The site on this bacterial 6,7-dimethyl-8-ribityllumazine synthase posed an awkward chemical problem. Its helices were crowded with glutamates and aspartates, broken up by a few hydrophobic and basic side chains and a glycine-rich loop. A binder had to cover that surface without stranding charged groups away from water.

Target sequence: MSSADKNLSSYSGEIPNLSSRVFGIVVAEWNEEITEPLYEGAVEVLLKHGIPKANIIRTNVPGTFELSLGAQWLAMKKGVDAVICLGCVIQGETRHFDFICNAVSIGITEVNLKFNKPVIFGVLTTDNKEQAFDRAGGKHGNKGDEAAITALKMLAQTI

Starting design, a 64-residue minibinder: MSVLEKLREINKKMPNLTKEEAEEAMKLFMEFFKEADEGKYSLEEFTEGRKIYREFIEVYKKFI

The two are predicted to dock like this:
């Protein structure tokens, strides 16, 4: 095994050193059994890419709908470079599921464009809790991991 | 016994957990995640706990 292959910085071979960058993470409290593993996934990715814990700022909001305003609070901070939004919406009997998912998607998009900063949609939208667990550290991976990778890649863009 | 040490003991029992043991383990994982967010654990310890969690959640799902 080559020294390059044994080096965890294989992540940093694809993503440049971003250790001075600051990440906000907005976590919905509703469905915490899902959103806490999402958060832990995002944090592990950032730490493994050399982001010190001190550069990770967490804010909680009550539910997924509030993620957009929570994201705005962090994005407006001069020293925050990117924001990761973590939430979980599990489908009910009515069309409110679709409207809530669309509203949060639009809201997060608006914060991206308003502040010209990456604001990442790390929201699980599933039919049931089992599917959510599958994607919050279960057999289908971790949406929080993916969201953090996306944030890192957006900051790595040379534009 | 630290929360992480308790999780290591649960790992030795898997997949053979009762529903009661699985529910108690989930509470321990939530406590572990809180402690990790407070900076209590090294990256190695944090990664270890998350690895145990991945195997645990496949067992836990069977009870929900």

The binder faced the target with its second and third helices. Each mutant was made from the best design so far, the incumbent, and compared with it. Every structure described here, and every gain, loss or lack of effect, was a computational estimate rather than a measurement.

## Mutant 1: D37N

In this binder, D37N was predicted to reduce binding. Asp37, on helix 2, had formed salt bridges with target Lys53 and Arg58 and a hydrogen bond to Tyr39. Asparagine lost these, although it stayed against Tyr39, kept a backbone hydrogen bond with Lys53 and found a hydrogen bond to target Glu40. Binder Ala36 also gained a backbone hydrogen bond with Lys53. In this setting, neutral hydrogen bonds apparently did not repay the lost charge pairing.

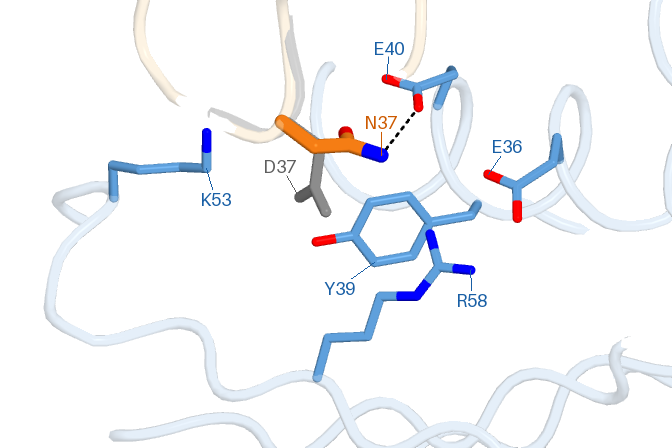
D37N near target Tyr39, Glu40, Lys53 and Arg58, with the old side chain in gray, the new one in orange and target residues in blue. Each close-up shows one of several predicted models, with close polar atoms joined by dashes; the text goes by what most predictions agree on, which may be fewer bonds.

## Mutant 2: M26A/F33W

Next came M26A/F33W, both on helix 2. The pair hurt predicted binding. Alanine gave up the contact that Met26 had made with target Phe133, while tryptophan kept Phe33's contact with target Glu40 but lost Pro37. Reduced hydrophobic packing was a plausible cause, though the cost could not be divided between the mutations.

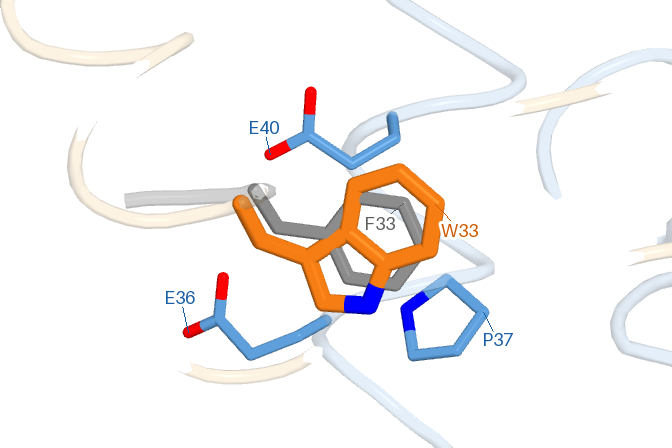
F33W beside target Glu36, Pro37 and Glu40.

## Mutant 3: R50I/I57L

The thing to know about R50I/I57L was that it greatly weakened the modelled interaction. On helix 3, Arg50 had formed salt bridges with target Glu44 and Asp145, and Ile57 had rested on target Phe133. The mutant could not be placed reliably. Removing a positive charge from an acidic patch looked more disruptive than exchanging isoleucine for its isomer, but this pair could not establish that.

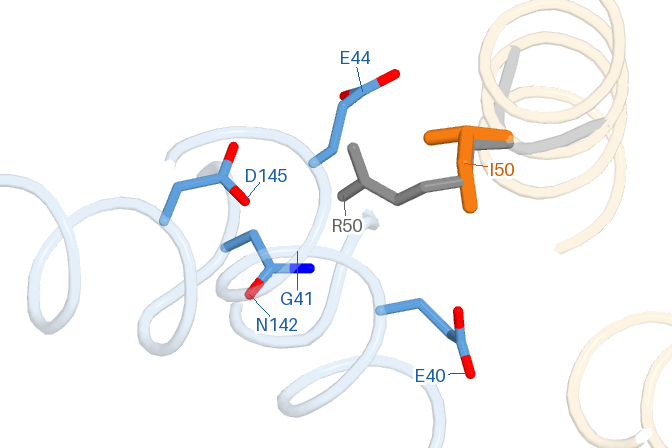
R50I laid onto the earlier design's pose, near target Glu40, Glu44 and Asp145.

## Mutant 4: F46Y/E58K

The F46Y/E58K change hurt predicted binding badly. On helix 3, Phe46 had lain across target Glu40, Val43, Glu44 and Leu47, while Glu58 had hydrogen-bonded to the backbone of target Lys139, close to the like charge of Asp134. Tyrosine added a hydroxyl needing a partner, and lysine reversed a charge beside both an acid and a base. With no trustworthy pose, neither could be singled out.

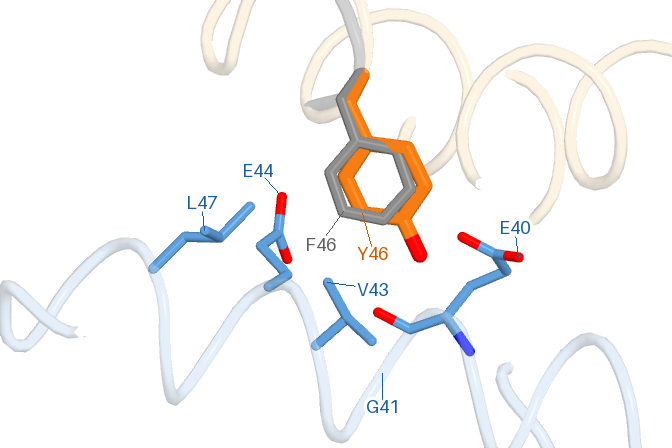
F46Y superimposed on the earlier design's pose, with target Glu40, Val43, Glu44 and Leu47.

## Mutant 5: F46K/E58W

Computed binding, given F46K/E58W, dropped sharply. Lysine put a charge where the binder's phenyl ring had met target Val43 and Leu47, and tryptophan replaced the carboxylate beside target Lys139 with a bulky ring. Either could have been costly, but the bound arrangement was too uncertain to show new contacts.

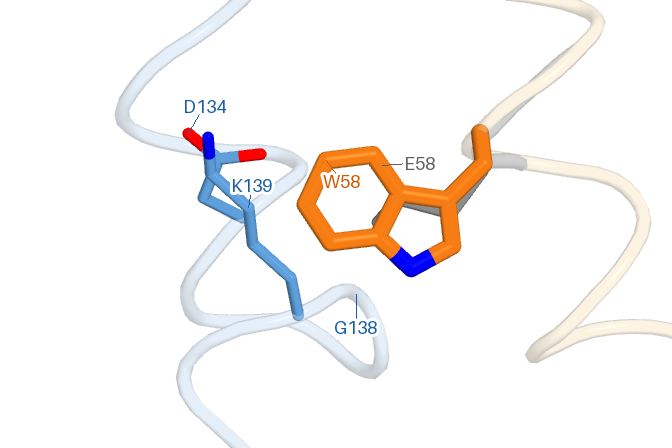
E58W laid onto the earlier design's pose, near target Asp134, Gly138 and Lys139.

## Mutant 6: D37W

In this binder, D37W was predicted to reduce binding severely, and no dependable complex emerged. Tryptophan could not reproduce the aspartate's salt bridges to target Lys53 and Arg58. Asparagine had lost the same charge at a smaller cost, so the indole's shape or greasiness probably added a penalty of its own.

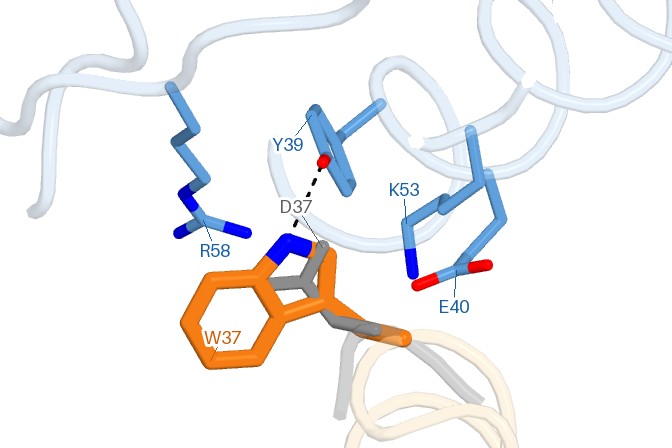
D37W among target Tyr39, Glu40, Lys53 and Arg58.

## Mutant 7: D37L/I57Y

The next mutant was D37L/I57Y. It did heavy damage to predicted binding. Leucine offered no polar group to target Tyr39, Lys53 or Arg58, and tyrosine introduced a larger ring where binder Ile57 had met target Phe133. The binder's placement was unresolved, as was each mutation's share of the loss.

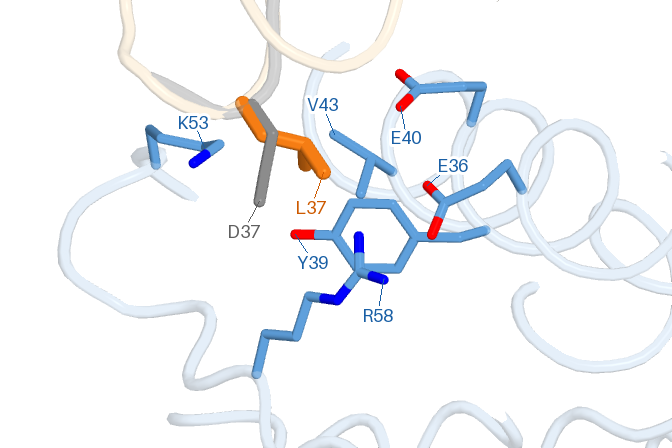
D37L overlaid on the earlier design's pose, with target Tyr39, Glu40, Lys53 and Arg58.

## Mutant 8: R54H

The point about R54H was that it left the modelled interaction essentially alone. Arg54, on helix 3, had only grazed the target loop at Gly137, Gly138 and Lys139, and histidine settled against Gly137. The position seemed to bear little load in this design, and the incumbent kept its arginine.

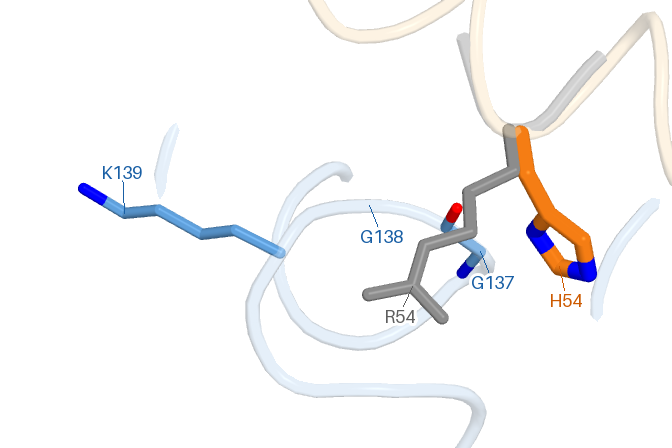
R54H alongside target Gly137, Gly138 and Lys139.

## Mutant 9: R50M

The R50M change hurt predicted binding greatly. Methionine lost the arginine's salt bridges to target Glu44 and Asp145, as well as its packing against Glu40 and Glu44. It made no lasting contact of its own, and the binder shifted on the target. Since methionine is also long and flexible, this single mutation suggested that the charged tip of Arg50 helped hold the binder in position.

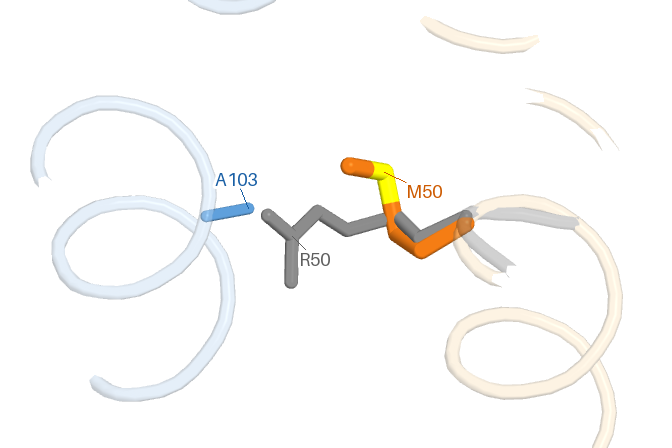
R50M with the old binder laid onto the new pose, showing target Ala103.

## Mutant 10: F46I

Predicted binding, given F46I, rose, and this mutant became the incumbent. Isoleucine stayed against target Glu40 and Glu44 but no longer reached Val43 or Leu47, while binder Phe33 gained contact with target Glu36. A compact, branched side chain may have let the helices seat better, although the contacts lost at position 46 would hardly have suggested a gain.

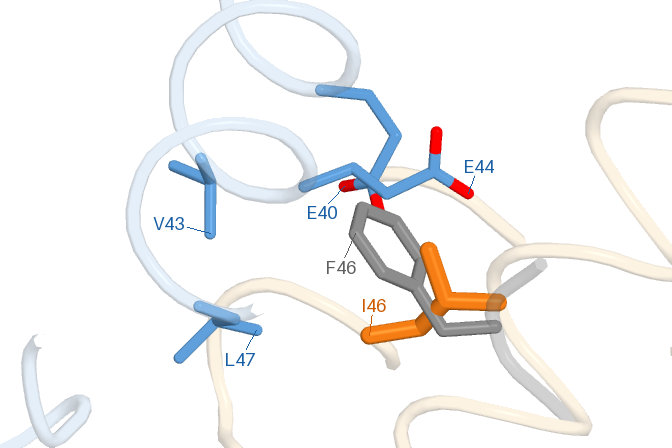
F46I facing target Glu40, Val43, Glu44 and Leu47.

## Mutant 11: I64L

In the binder now carrying F46I, I64L did not appreciably alter predicted binding. At the C-terminus, leucine retained isoleucine's contact with target Phe133 and added Glu130, and binder Lys61 gained packing against target Asp134. Either aliphatic side chain appeared adequate at this edge, and the mutation was not kept.

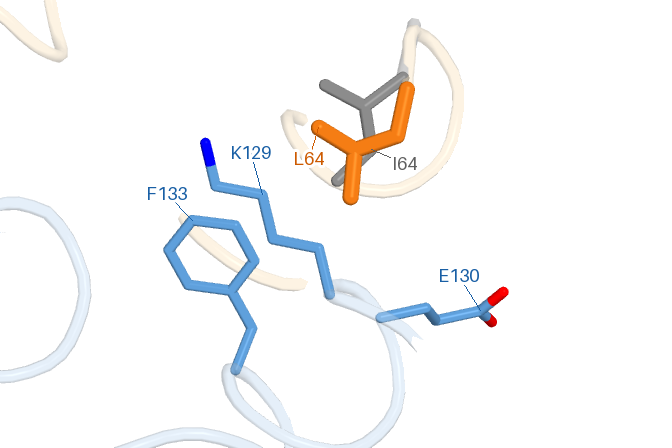
I64L near target Lys129, Glu130 and Phe133.

## Mutant 12: Y53E

Then came Y53E. It hurt computed binding severely and left no credible pose. Tyr53, on helix 3, had leaned on target Pro37, a pairing that suits an aromatic ring. Glutamate removed that ring and brought negative charge toward an already acidic surface, and either effect might have explained the loss.

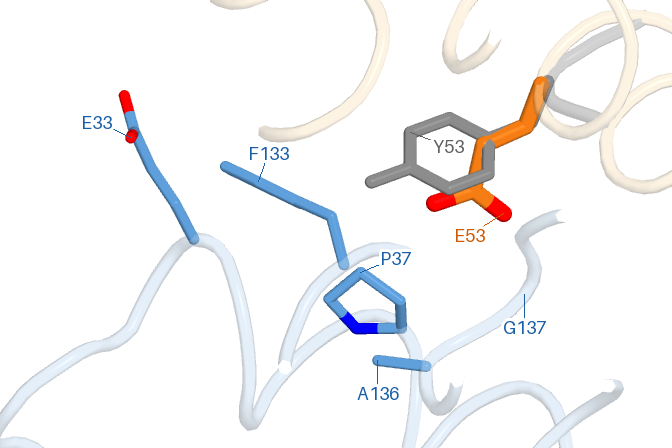
Y53E laid onto the earlier design's pose, with target Glu33, Pro37, Phe133 and Gly137.

## Mutant 13: D37H/I46Y

The thing to know about D37H/I46Y was that it weakened the predicted interaction by a wide margin. Histidine removed the negative charge facing target Lys53 and Arg58, and tyrosine restored a large ring where binder Ile46 had met target Glu40 and Glu44. No reliable contacts could be read. Tyrosine at position 46 had again accompanied a steep loss, but again with a second mutation present.

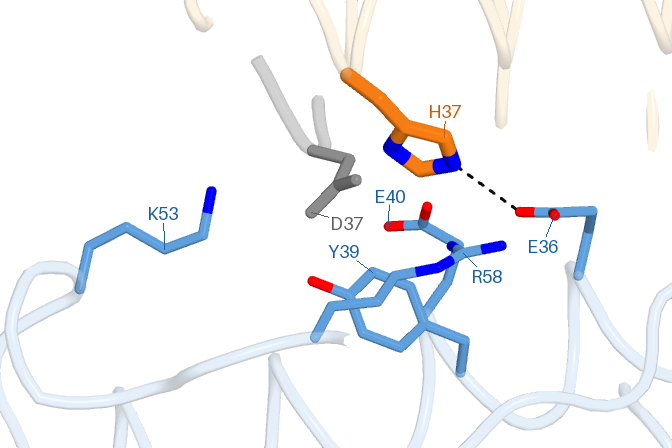
D37H beside target Tyr39, Glu40, Lys53 and Arg58.

## Mutant 14: K61F

The K61F change was very harmful to predicted binding. Lys61, late in helix 3, had run along target Glu130 and Phe133 and formed a salt bridge with Asp134, despite the nearby positive charge of Lys139. Phenylalanine might have seemed a natural partner for Phe133, yet the mutant found no convincing placement. The spot probably suited a flexible chain with a positive tip.

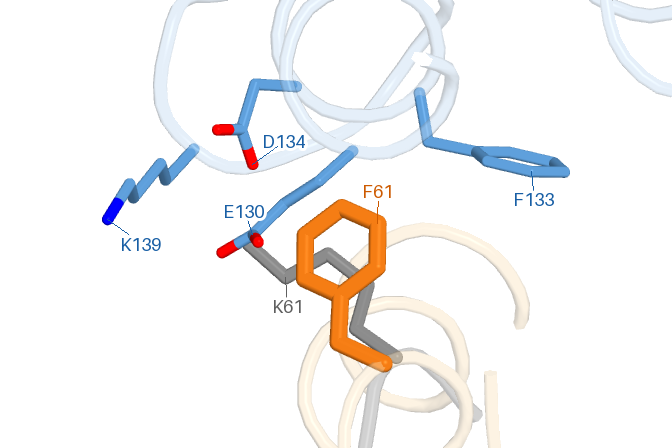
K61F among target Glu130, Phe133, Asp134 and Lys139.

## Mutant 15: Y60V

Modelled binding, given Y60V, dropped steeply. Valine on helix 3 still touched target Phe133, as tyrosine had. Elsewhere, binder Tyr53 gained a hydrogen bond to the backbone of target Glu33, binder Ile57 reached target Gly138, and binder Glu58 lost its hydrogen bond to the backbone of target Lys139. These exchanges did not explain so large a loss, though valine's smaller surface and poorer helix propensity may have contributed.

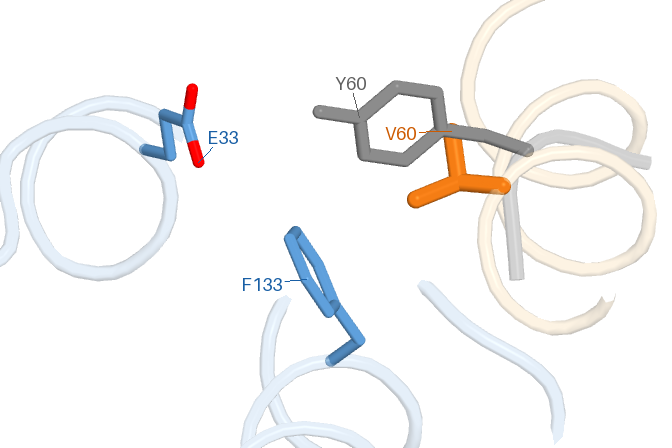
Y60V next to target Glu33 and Phe133.

## Mutant 16: E58I

In this binder, E58I was predicted to reduce binding. Isoleucine removed the like-charge pairing with target Asp134, but it also lost the hydrogen bond to the backbone of Lys139 and had no persistent contact with the target. Binder Lys61 gained packing against Asp134. The glutamate's polar contact was apparently worth more here than relief from repulsion.

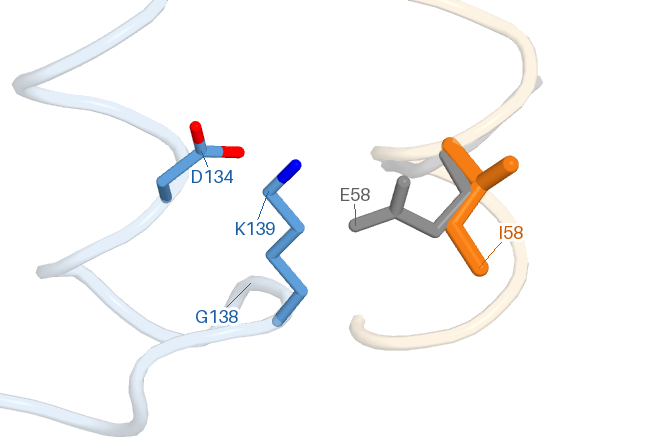
E58I near target Asp134, Gly138 and Lys139.

## Mutant 17: F32Y/A36V

F32Y/A36V followed, both on helix 2. The pair helped predicted binding and joined F46I in a new incumbent. Phe32 had made no stable contact, whereas tyrosine lay against target Glu40 and hydrogen-bonded to it. Valine, like alanine, only brushed target Glu40 and Lys53, and it also skimmed Val43.

Binder Leu43 gained contact with target Glu44, and binder Tyr53 with target Gly137. Meanwhile, binder Asp37 lost its salt bridge to target Arg58, and binder Glu58 its hydrogen bond to the backbone of target Lys139. The new hydroxyl was an attractive explanation for the gain, but neither mutation was tested alone.

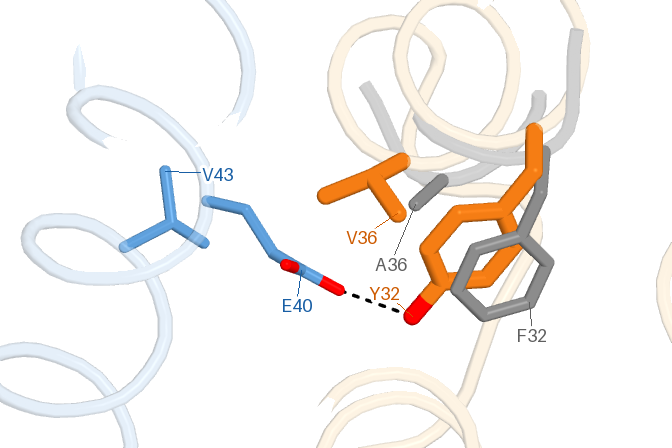
F32Y/A36V with target Glu40 and Val43.

## Mutant 18: D37Y

The point about D37Y was that it left the predicted interaction about level, so Asp37 stayed. Tyrosine kept contact with target Arg58 but gave up those with Tyr39 and Lys53, while binder Gly39 and Tyr41 gained backbone hydrogen bonds with Lys53. Those bonds may have compensated. Asp37 also no longer formed salt bridges in this incumbent, so there was perhaps less to lose than in the earlier substitutions.

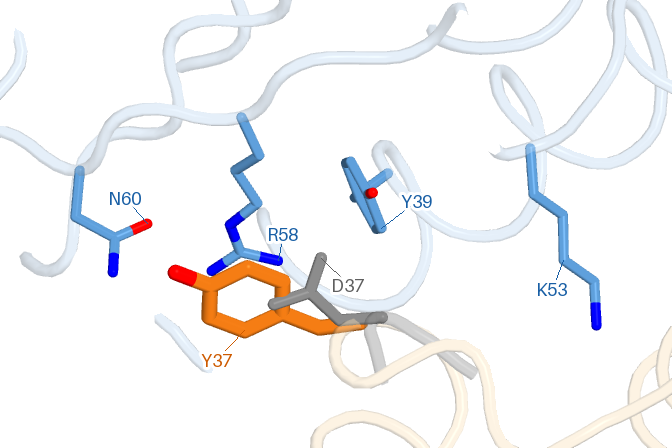
D37Y beside target Tyr39, Lys53, Arg58 and Asn60.

## The resulting design and its interface

The best design was F32Y/A36V/F46I. It had a confidently modelled interface and was predicted to bind far better than the starting design.

Final sequence: MSVLEKLREINKKMPNLTKEEAEEAMKLFMEYFKEVDEGKYSLEEITEGRKIYREFIEVYKKFI

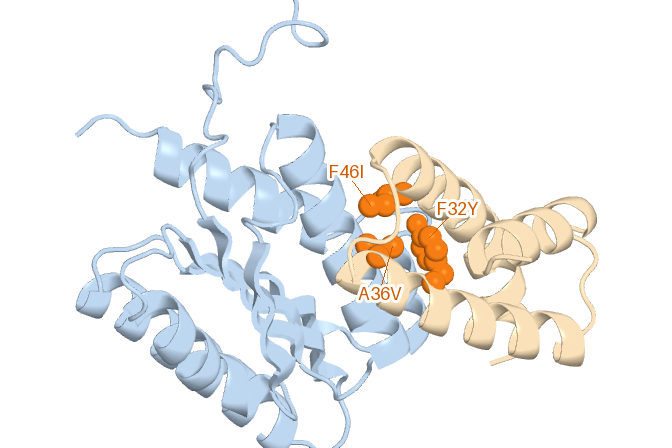
The whole final complex, with the target in pale blue, the binder in pale orange and the F32Y/A36V/F46I side chains as orange spheres.

The predictions favored a binder that met the target's acids with well-placed positive charges. The clearest were binder Arg50, against target Glu44 and Asp145, and binder Lys61, against target Asp134. They also favored aromatic rings on the exposed hydrophobic spots, with binder Tyr53 on target Pro37 and binder Tyr60 on target Phe133. In the final model, Tyr60 hydrogen-bonded to target Glu33 as well. Binder Met26, Ile57 and Ile64 completed the nonpolar cover around Phe133, although the first two were never mutated alone.

Around target Glu40 and Glu44, the preference was for a compact isoleucine at binder position 46, along with the pairing of Tyr32 and Val36. Aspartate was the safest choice at position 37, facing target Tyr39, Lys53 and Arg58, with tyrosine matching it in the one background where it was tried. Glutamate was preferred to isoleucine at position 58, while positions 54 and 64 tolerated the substitutions tested.

The predictions argued against hydrophobic replacements for Arg50 or Lys61, an acid at position 53, a small branched residue at position 60 and tryptophan at position 37. They also cautioned against judging a mutation by its added contacts, since Leu64 touched more of the target to no computed benefit, and Ile46 touched less while improving predicted binding.